A tryptophan, followed along its strand by two glycines, is the most distinctive residue of the site examined here. It belongs to a cupin domain-containing protein from Sphingomonadales, possibly a single domain of a longer chain, and the binder is a nanobody of 122 residues. All structures and outcomes described below come from computation, and none has been measured experimentally.

The target sequence is: MVDVVTDVASFRADEAWGGKRIATFGDTRTDLLWTDKPFHWHTNSADEVFVVLNGRVDMRYRDAGLEKRVWLEAGDMMVIRQGEEHVATPDGEVRLLIVASPAEKED

The starting nanobody is: QVQLAESGGGLVQAGGSLRLSCAASGRDFEFVQMGWFRQAPGKERDFVAGIFLPTGDTYYADSVKGRFTITRDNYKNTLYLQMDSLKPEDTAVYYCKGLLFGDDSSGGSSVWGQGTLVTVSS

Residues are numbered sequentially along each chain, without an antibody numbering scheme. On the target, Trp17, Gly18 and Gly19 lie between acidic Asp14 and Glu15 and basic Lys20 and Arg21, and this stretch mainly faces the nanobody's CDR3 and CDR1. CDR2 meets Leu33, Phe39 and a polar stretch running from His40 to Glu48. Each candidate is made from the working design, the best so far, and is compared with it.

The first candidate changes binder Val32 to Phe, Thr55 to Ser and Gly107 to Thr. Val32 in CDR1 grazes the target's Trp17 strand and Leu33, Thr55 in CDR2 packs on Glu48, and Gly107 in CDR3 lies loosely along the stretch from Phe11 to Gly19. The combination is predicted to be severely damaging. No reliable complex emerges, and the loss cannot be assigned to any one substitution.

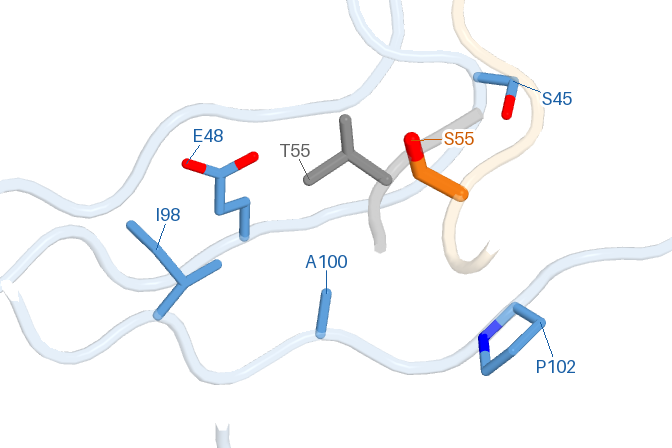
Thr55 to Ser is shown near target Ser45, Glu48 and Ile98, with the old side chain gray, the new one orange and the target's residues blue. Only one of the repeated predictions is pictured each time, with dashes for its possible hydrogen bonds; only those that persist from model to model count as bonds in the text.

The next substitution is Phe52 to Tyr, at a CDR2 residue that packs on target Leu33 and Phe39. It ranks far worse, and the nanobody can no longer be placed with confidence. Tyrosine adds only a hydroxyl, which suggests that this hydrophobic patch lacks either room or a hydrogen-bonding partner for it.

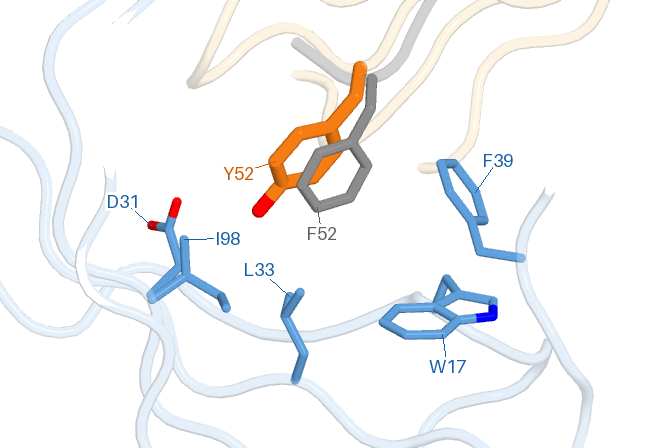
Phe52 to Tyr is shown among target Trp17, Asp31, Leu33, Phe39 and Ile98.

Another candidate combines Leu53 to Tyr, Thr55 to His and Asp57 to His, all in CDR2. The backbone of Leu53 hydrogen-bonds to target Arg29, Thr55 rests on Glu48, and Asp57 contacts His42, Asn44 and the Ser45 backbone. This candidate greatly underperforms in silico and has no dependable binding mode. Three aromatic rings may crowd the loop, although their effects are not separated.

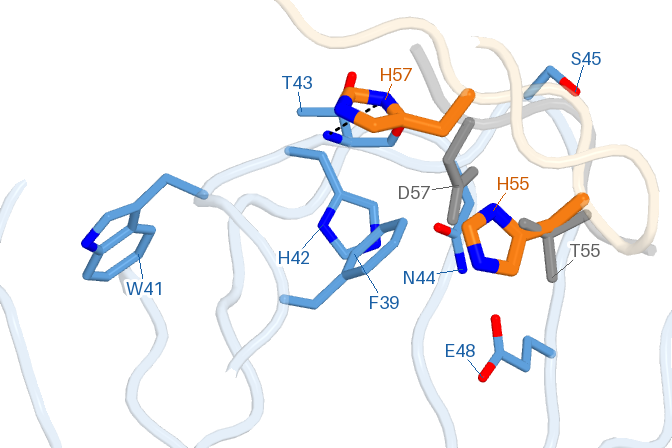
Thr55 to His and Asp57 to His are shown beside target Phe39, His42, Asn44, Ser45 and Glu48.

Thr55 to Ile is then tested with Phe101 to Asn and Asp104 to Trp. Thr55 again starts against target Glu48, while in CDR3 Phe101 spreads over Gly19, Lys20, Arg21 and Asp31, and Asp104 only brushes Lys20. The set is computed to be highly unfavorable, leaving the pose uncertain. Loss of the broad phenyl surface is a plausible cause, but either accompanying substitution could also be responsible.

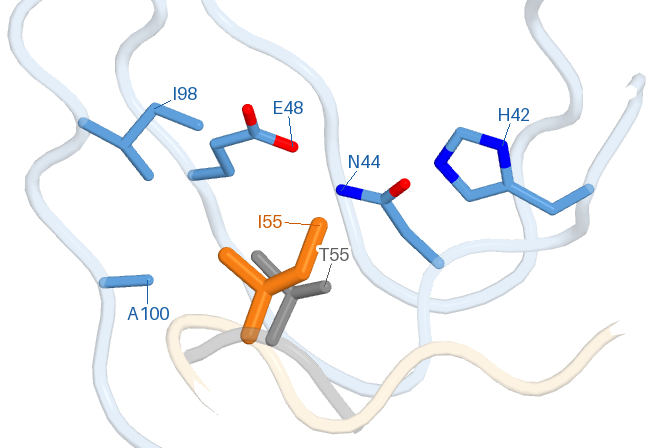
Thr55 to Ile is shown with target His42, Asn44, Glu48, Ile98 and Ala100.

Thr55 to Arg, made alone, replaces the small side chain on target Glu48 with a long cationic one. Predicted affinity decreases sharply. No credible complex is obtained, despite the complementary charges, perhaps because the space fits threonine closely. That reading is compatible with the Ser, His and Ile candidates, although each of those carries other substitutions.

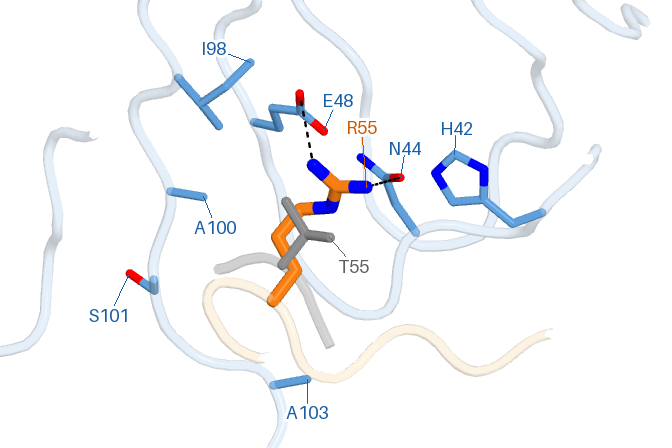
Thr55 to Arg is shown near target Asn44, Glu48, Ile98, Ala100 and Ser101.

In CDR3, Leu99 to Pro alters a residue that packs on target Glu15. The substitution is predicted to be very damaging, and the model settles on no trustworthy arrangement. Proline removes a backbone NH and restricts the chain, so it probably distorts the loop in addition to giving up the leucine's packing.

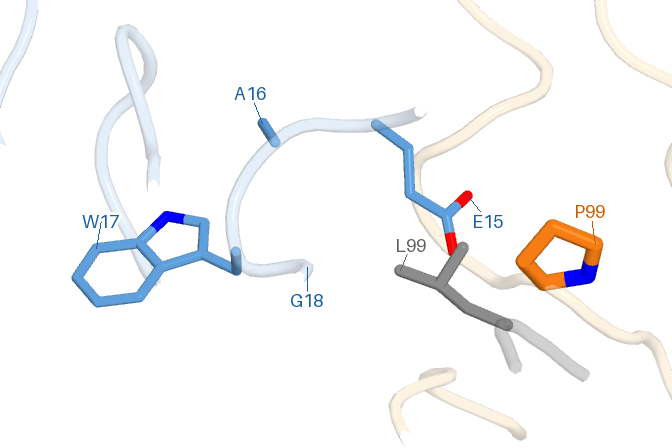
Leu99 to Pro is shown next to target Glu15, Ala16, Trp17 and Gly18.

Gly102 to Arg adds a side chain where the binder's backbone hydrogen-bonds to that of target Gly19. It is predicted to be tolerated, with essentially unchanged rank, and is not carried forward. Arg102 keeps the backbone bond, packs on Phe11 and hydrogen-bonds to the Arg12 backbone. There is evidently room here, but the cost of ordering a flexible side chain may offset the new contacts.

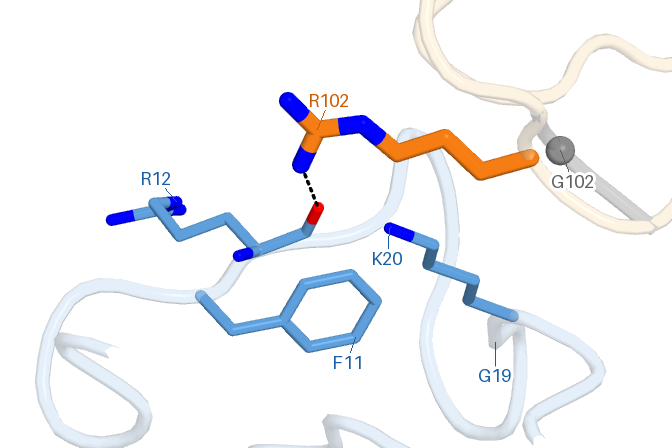
Gly102 to Arg is shown with target Phe11, Arg12, Gly19 and Lys20.

Asp57 to Ser returns to CDR2. The aspartate packs on target His42 and Asn44 and hydrogen-bonds to His42 and the Ser45 backbone, with its negative charge close to Glu48. Predicted affinity increases, and this candidate becomes the working design. Ser57 packs on His42 and hydrogen-bonds to Asn44, while binder Thr55 gains packing on Asn44 and backbone hydrogen bonds with Ser45. A small neutral residue probably relieves repulsion from Glu48 and lets the loop settle closer. The earlier histidine also removes the charge, but is bulkier and is not tested alone.

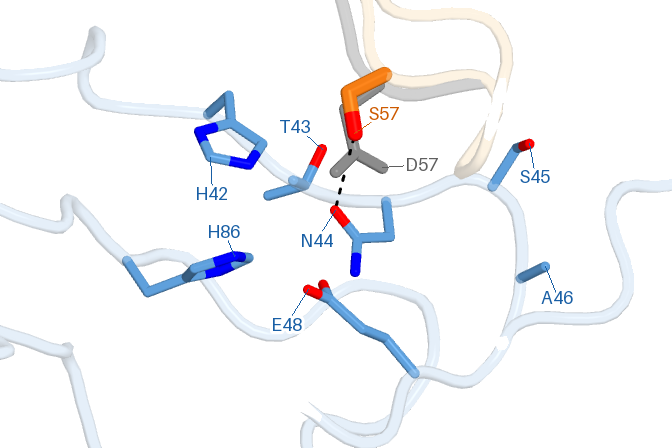
Asp57 to Ser is shown beside target His42, Asn44, Ser45 and Glu48.

Pro54 to Glu changes a nearby CDR2 residue that packs on target Asp31. The result ranks much worse, with no convincing placement of the nanobody. Glutamate would bring a second carboxylate toward Asp31 and release the proline's constraint on the loop, and either effect could account for the loss.

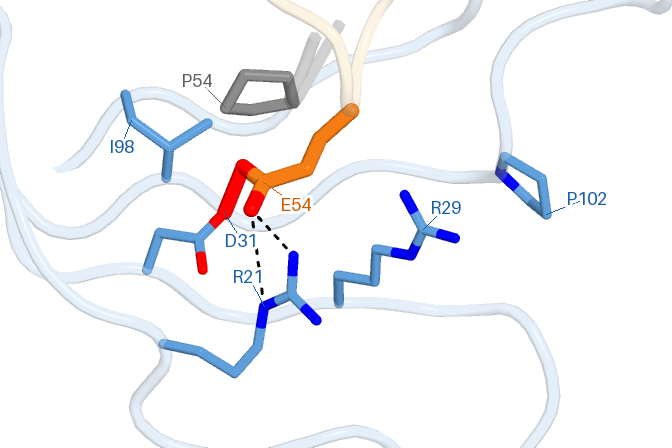
Pro54 to Glu is shown near target Arg21, Arg29, Asp31 and Ile98.

Ser110 to His enlarges a CDR3 residue that hydrogen-bonds to target Glu15. This candidate underperforms the working design in silico. His110 retains the bond, while packing between binder framework residue Phe47 and target His40 disappears. The larger ring may shift the nanobody, but the contacts give no firm explanation.

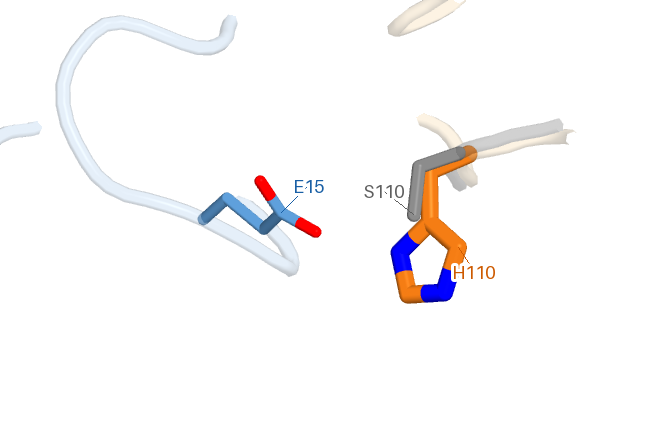
Ser110 to His is shown with target Glu15.

Gly107 to Arg is made where the glycine lightly touches target Arg12, Ala13, Asp14 and Gly19. The effect is computed to be neutral, and the glycine stays. Arg107 packs on Arg12 and Asp14 and forms a salt bridge with the latter, but its proximity to the like charge of Arg12 may cancel that benefit. The contact of binder Phe47 with His40 is lost here too, so its loss need not lower the rank.

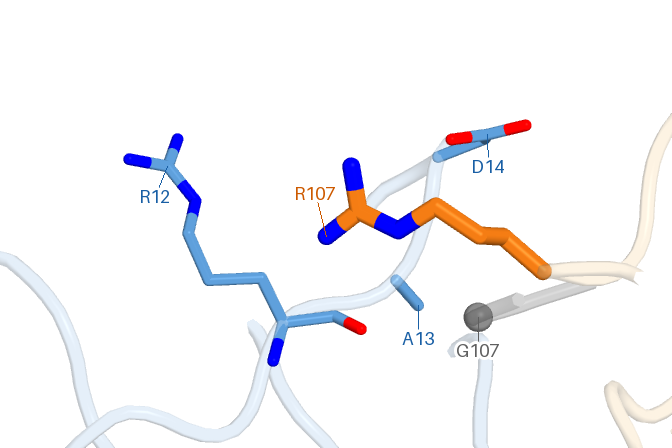
Gly107 to Arg is shown beside target Arg12, Ala13 and Asp14.

A CDR1 candidate combines Glu30 to Asp, Val32 to Pro and Gln33 to Asn. Glu30 forms a salt bridge with target Arg21, Val32 skims Trp17, Gly18 and Leu33, and Gln33 hydrogen-bonds to the Trp17 backbone. Together they are computed to be strongly unfavorable, and no well-defined complex results. The shortened side chains may fall short of their partners, or the proline may deform the loop.

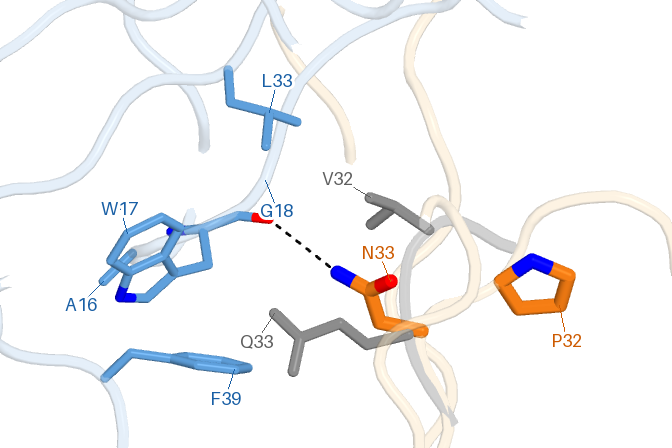
Gln33 to Asn and Val32 to Pro are shown with target Trp17, Gly18, Leu33 and Phe39.

Gln33 to Thr is next combined with Ser105 to Thr and Gly108 to Ser. Gln33 holds its bond to the target's Trp17 backbone, whereas in CDR3 Ser105 has no persistent contact and Gly108 just reaches Asp14. The candidate outperforms the working design in silico and replaces it. Thr33 exchanges the hydrogen bond for packing on Phe39, and Thr105 still has no steady partner. Ser108 packs on Ala13, Gly18 and Gly19, hydrogen-bonds to the Gly19 backbone, and pairs its own backbone with those of Asp14 and Glu15. Elsewhere in the binder, Tyr59 gains packing on His42 and Leu99 on Gly18, while Thr55 loses a bond to Ser45. Target glycines leave the main chain accessible, which plausibly suits a small hydroxyl side chain, but the credit belongs to the three substitutions jointly.

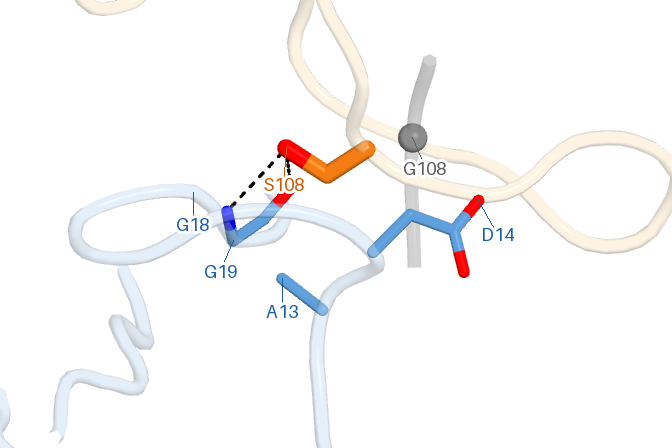
Gly108 to Ser is shown against target Ala13, Asp14, Gly18 and Gly19.

Gly107 to Pro is tested in this background, where the glycine makes only marginal contact with target Asp14. The substitution is predicted to be advantageous and joins the working design. Pro107 packs on Asp14, although binder Ser108 loses its backbone bond with Glu15. Proline probably stiffens the loop in a suitable shape and, unlike arginine, adds contact without placing a charge near Arg12.

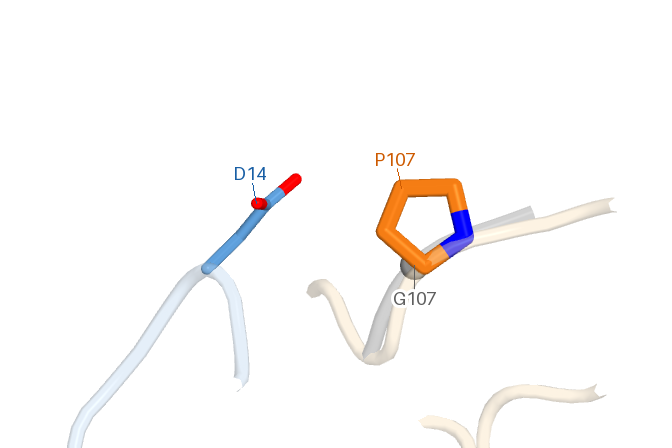
Gly107 to Pro is shown with target Asp14.

Asp104 to Trp is now made alone, at a CDR3 residue that has come to form a salt bridge with target Lys20. Predicted affinity decreases greatly. Trp104 packs on Lys20, and binder Ser57 gains a hydrogen bond to the Thr43 backbone, but these apparently cannot replace the charge pair. The tryptophan may also have contributed to the earlier loss, when Asp104 scarcely contacted Lys20, so its bulk could be a liability too.

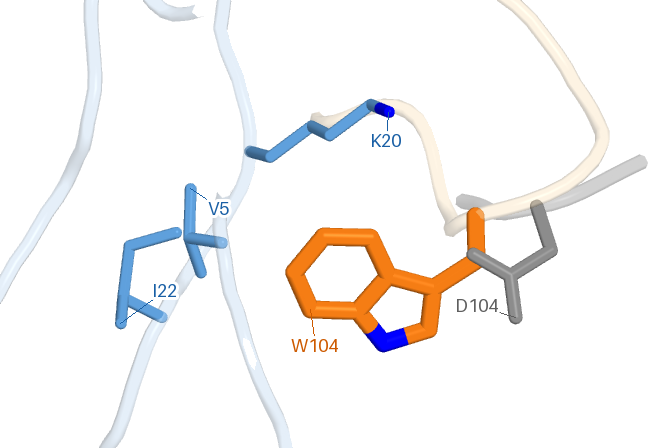
Asp104 to Trp is shown near target Val5, Lys20 and Ile22.

Ser109 to Asn modifies a CDR3 residue that packs on target Asp14. It ranks worse and is not retained. Asn109 keeps only a faint contact with Asp14, suggesting that the larger amide fits less well. In CDR2, Thr55 gains backbone bonds with target Ser45 and Ala46, and Ser57 trades its bond to the Ser45 backbone for one to that of Thr43, without rescuing the candidate.

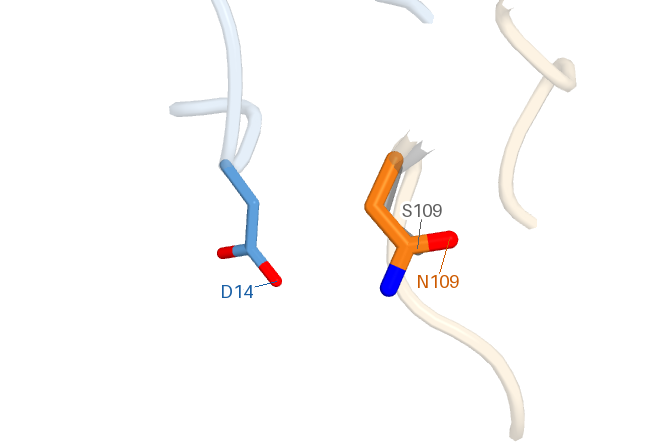
Ser109 to Asn is shown with target Asp14.

The best design overall carries Gln33 to Thr, Asp57 to Ser, Ser105 to Thr, Gly107 to Pro and Gly108 to Ser. It ranks far better than the starting nanobody, and its interface is predicted with confidence.

Its sequence is: QVQLAESGGGLVQAGGSLRLSCAASGRDFEFVTMGWFRQAPGKERDFVAGIFLPTGSTYYADSVKGRFTITRDNYKNTLYLQMDSLKPEDTAVYYCKGLLFGDDTSPSSSVWGQGTLVTVSS

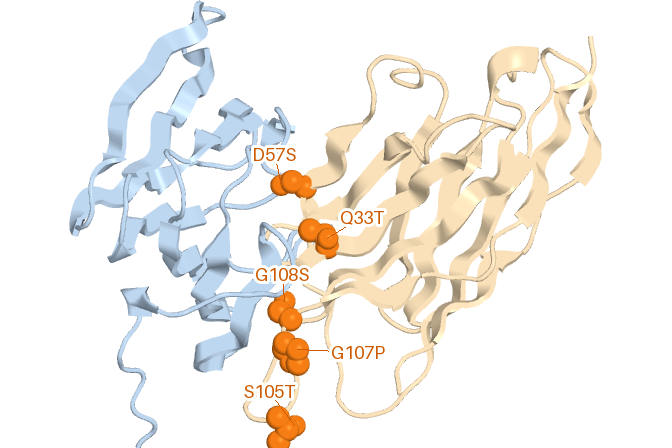
The final complex is shown with the target pale blue, the binder pale orange and the side chains that differ from the start as orange spheres.

The predictions favor a binder whose CDR3 follows the target from Ala13 to Arg21 with compact residues and backbone hydrogen bonds. Pro107 and Ser109 rest on Asp14, Ser108 fits against the target's glycines, and position 102 pairs with the Gly19 backbone, whether it is glycine or arginine. Leu99 and Phe101 supply nonpolar packing along this stretch. Complementary charges surround it, with binder Glu30 on Arg21, Lys97 on Glu15 and Asp104 on Lys20, and Ser110 adds a hydrogen bond to Glu15. In CDR2, the models favor Phe52 on Leu33 and Phe39, proline at 54, and the small neutral Thr55 and Ser57 facing the stretch from His42 to Glu48, with Tyr59 packing on Phe39, His40 and His42.

The predictions disfavor acidic side chains near target Asp31 or Glu48, a hydroxyl on binder Phe52, arginine at 55, proline at 99, tryptophan at 104, and the larger asparagine and histidine at 109 and 110. Arginine at 102 or 107 adds contacts without a computed gain, so close fit and compatible charge appear to matter more on this surface than additional contact.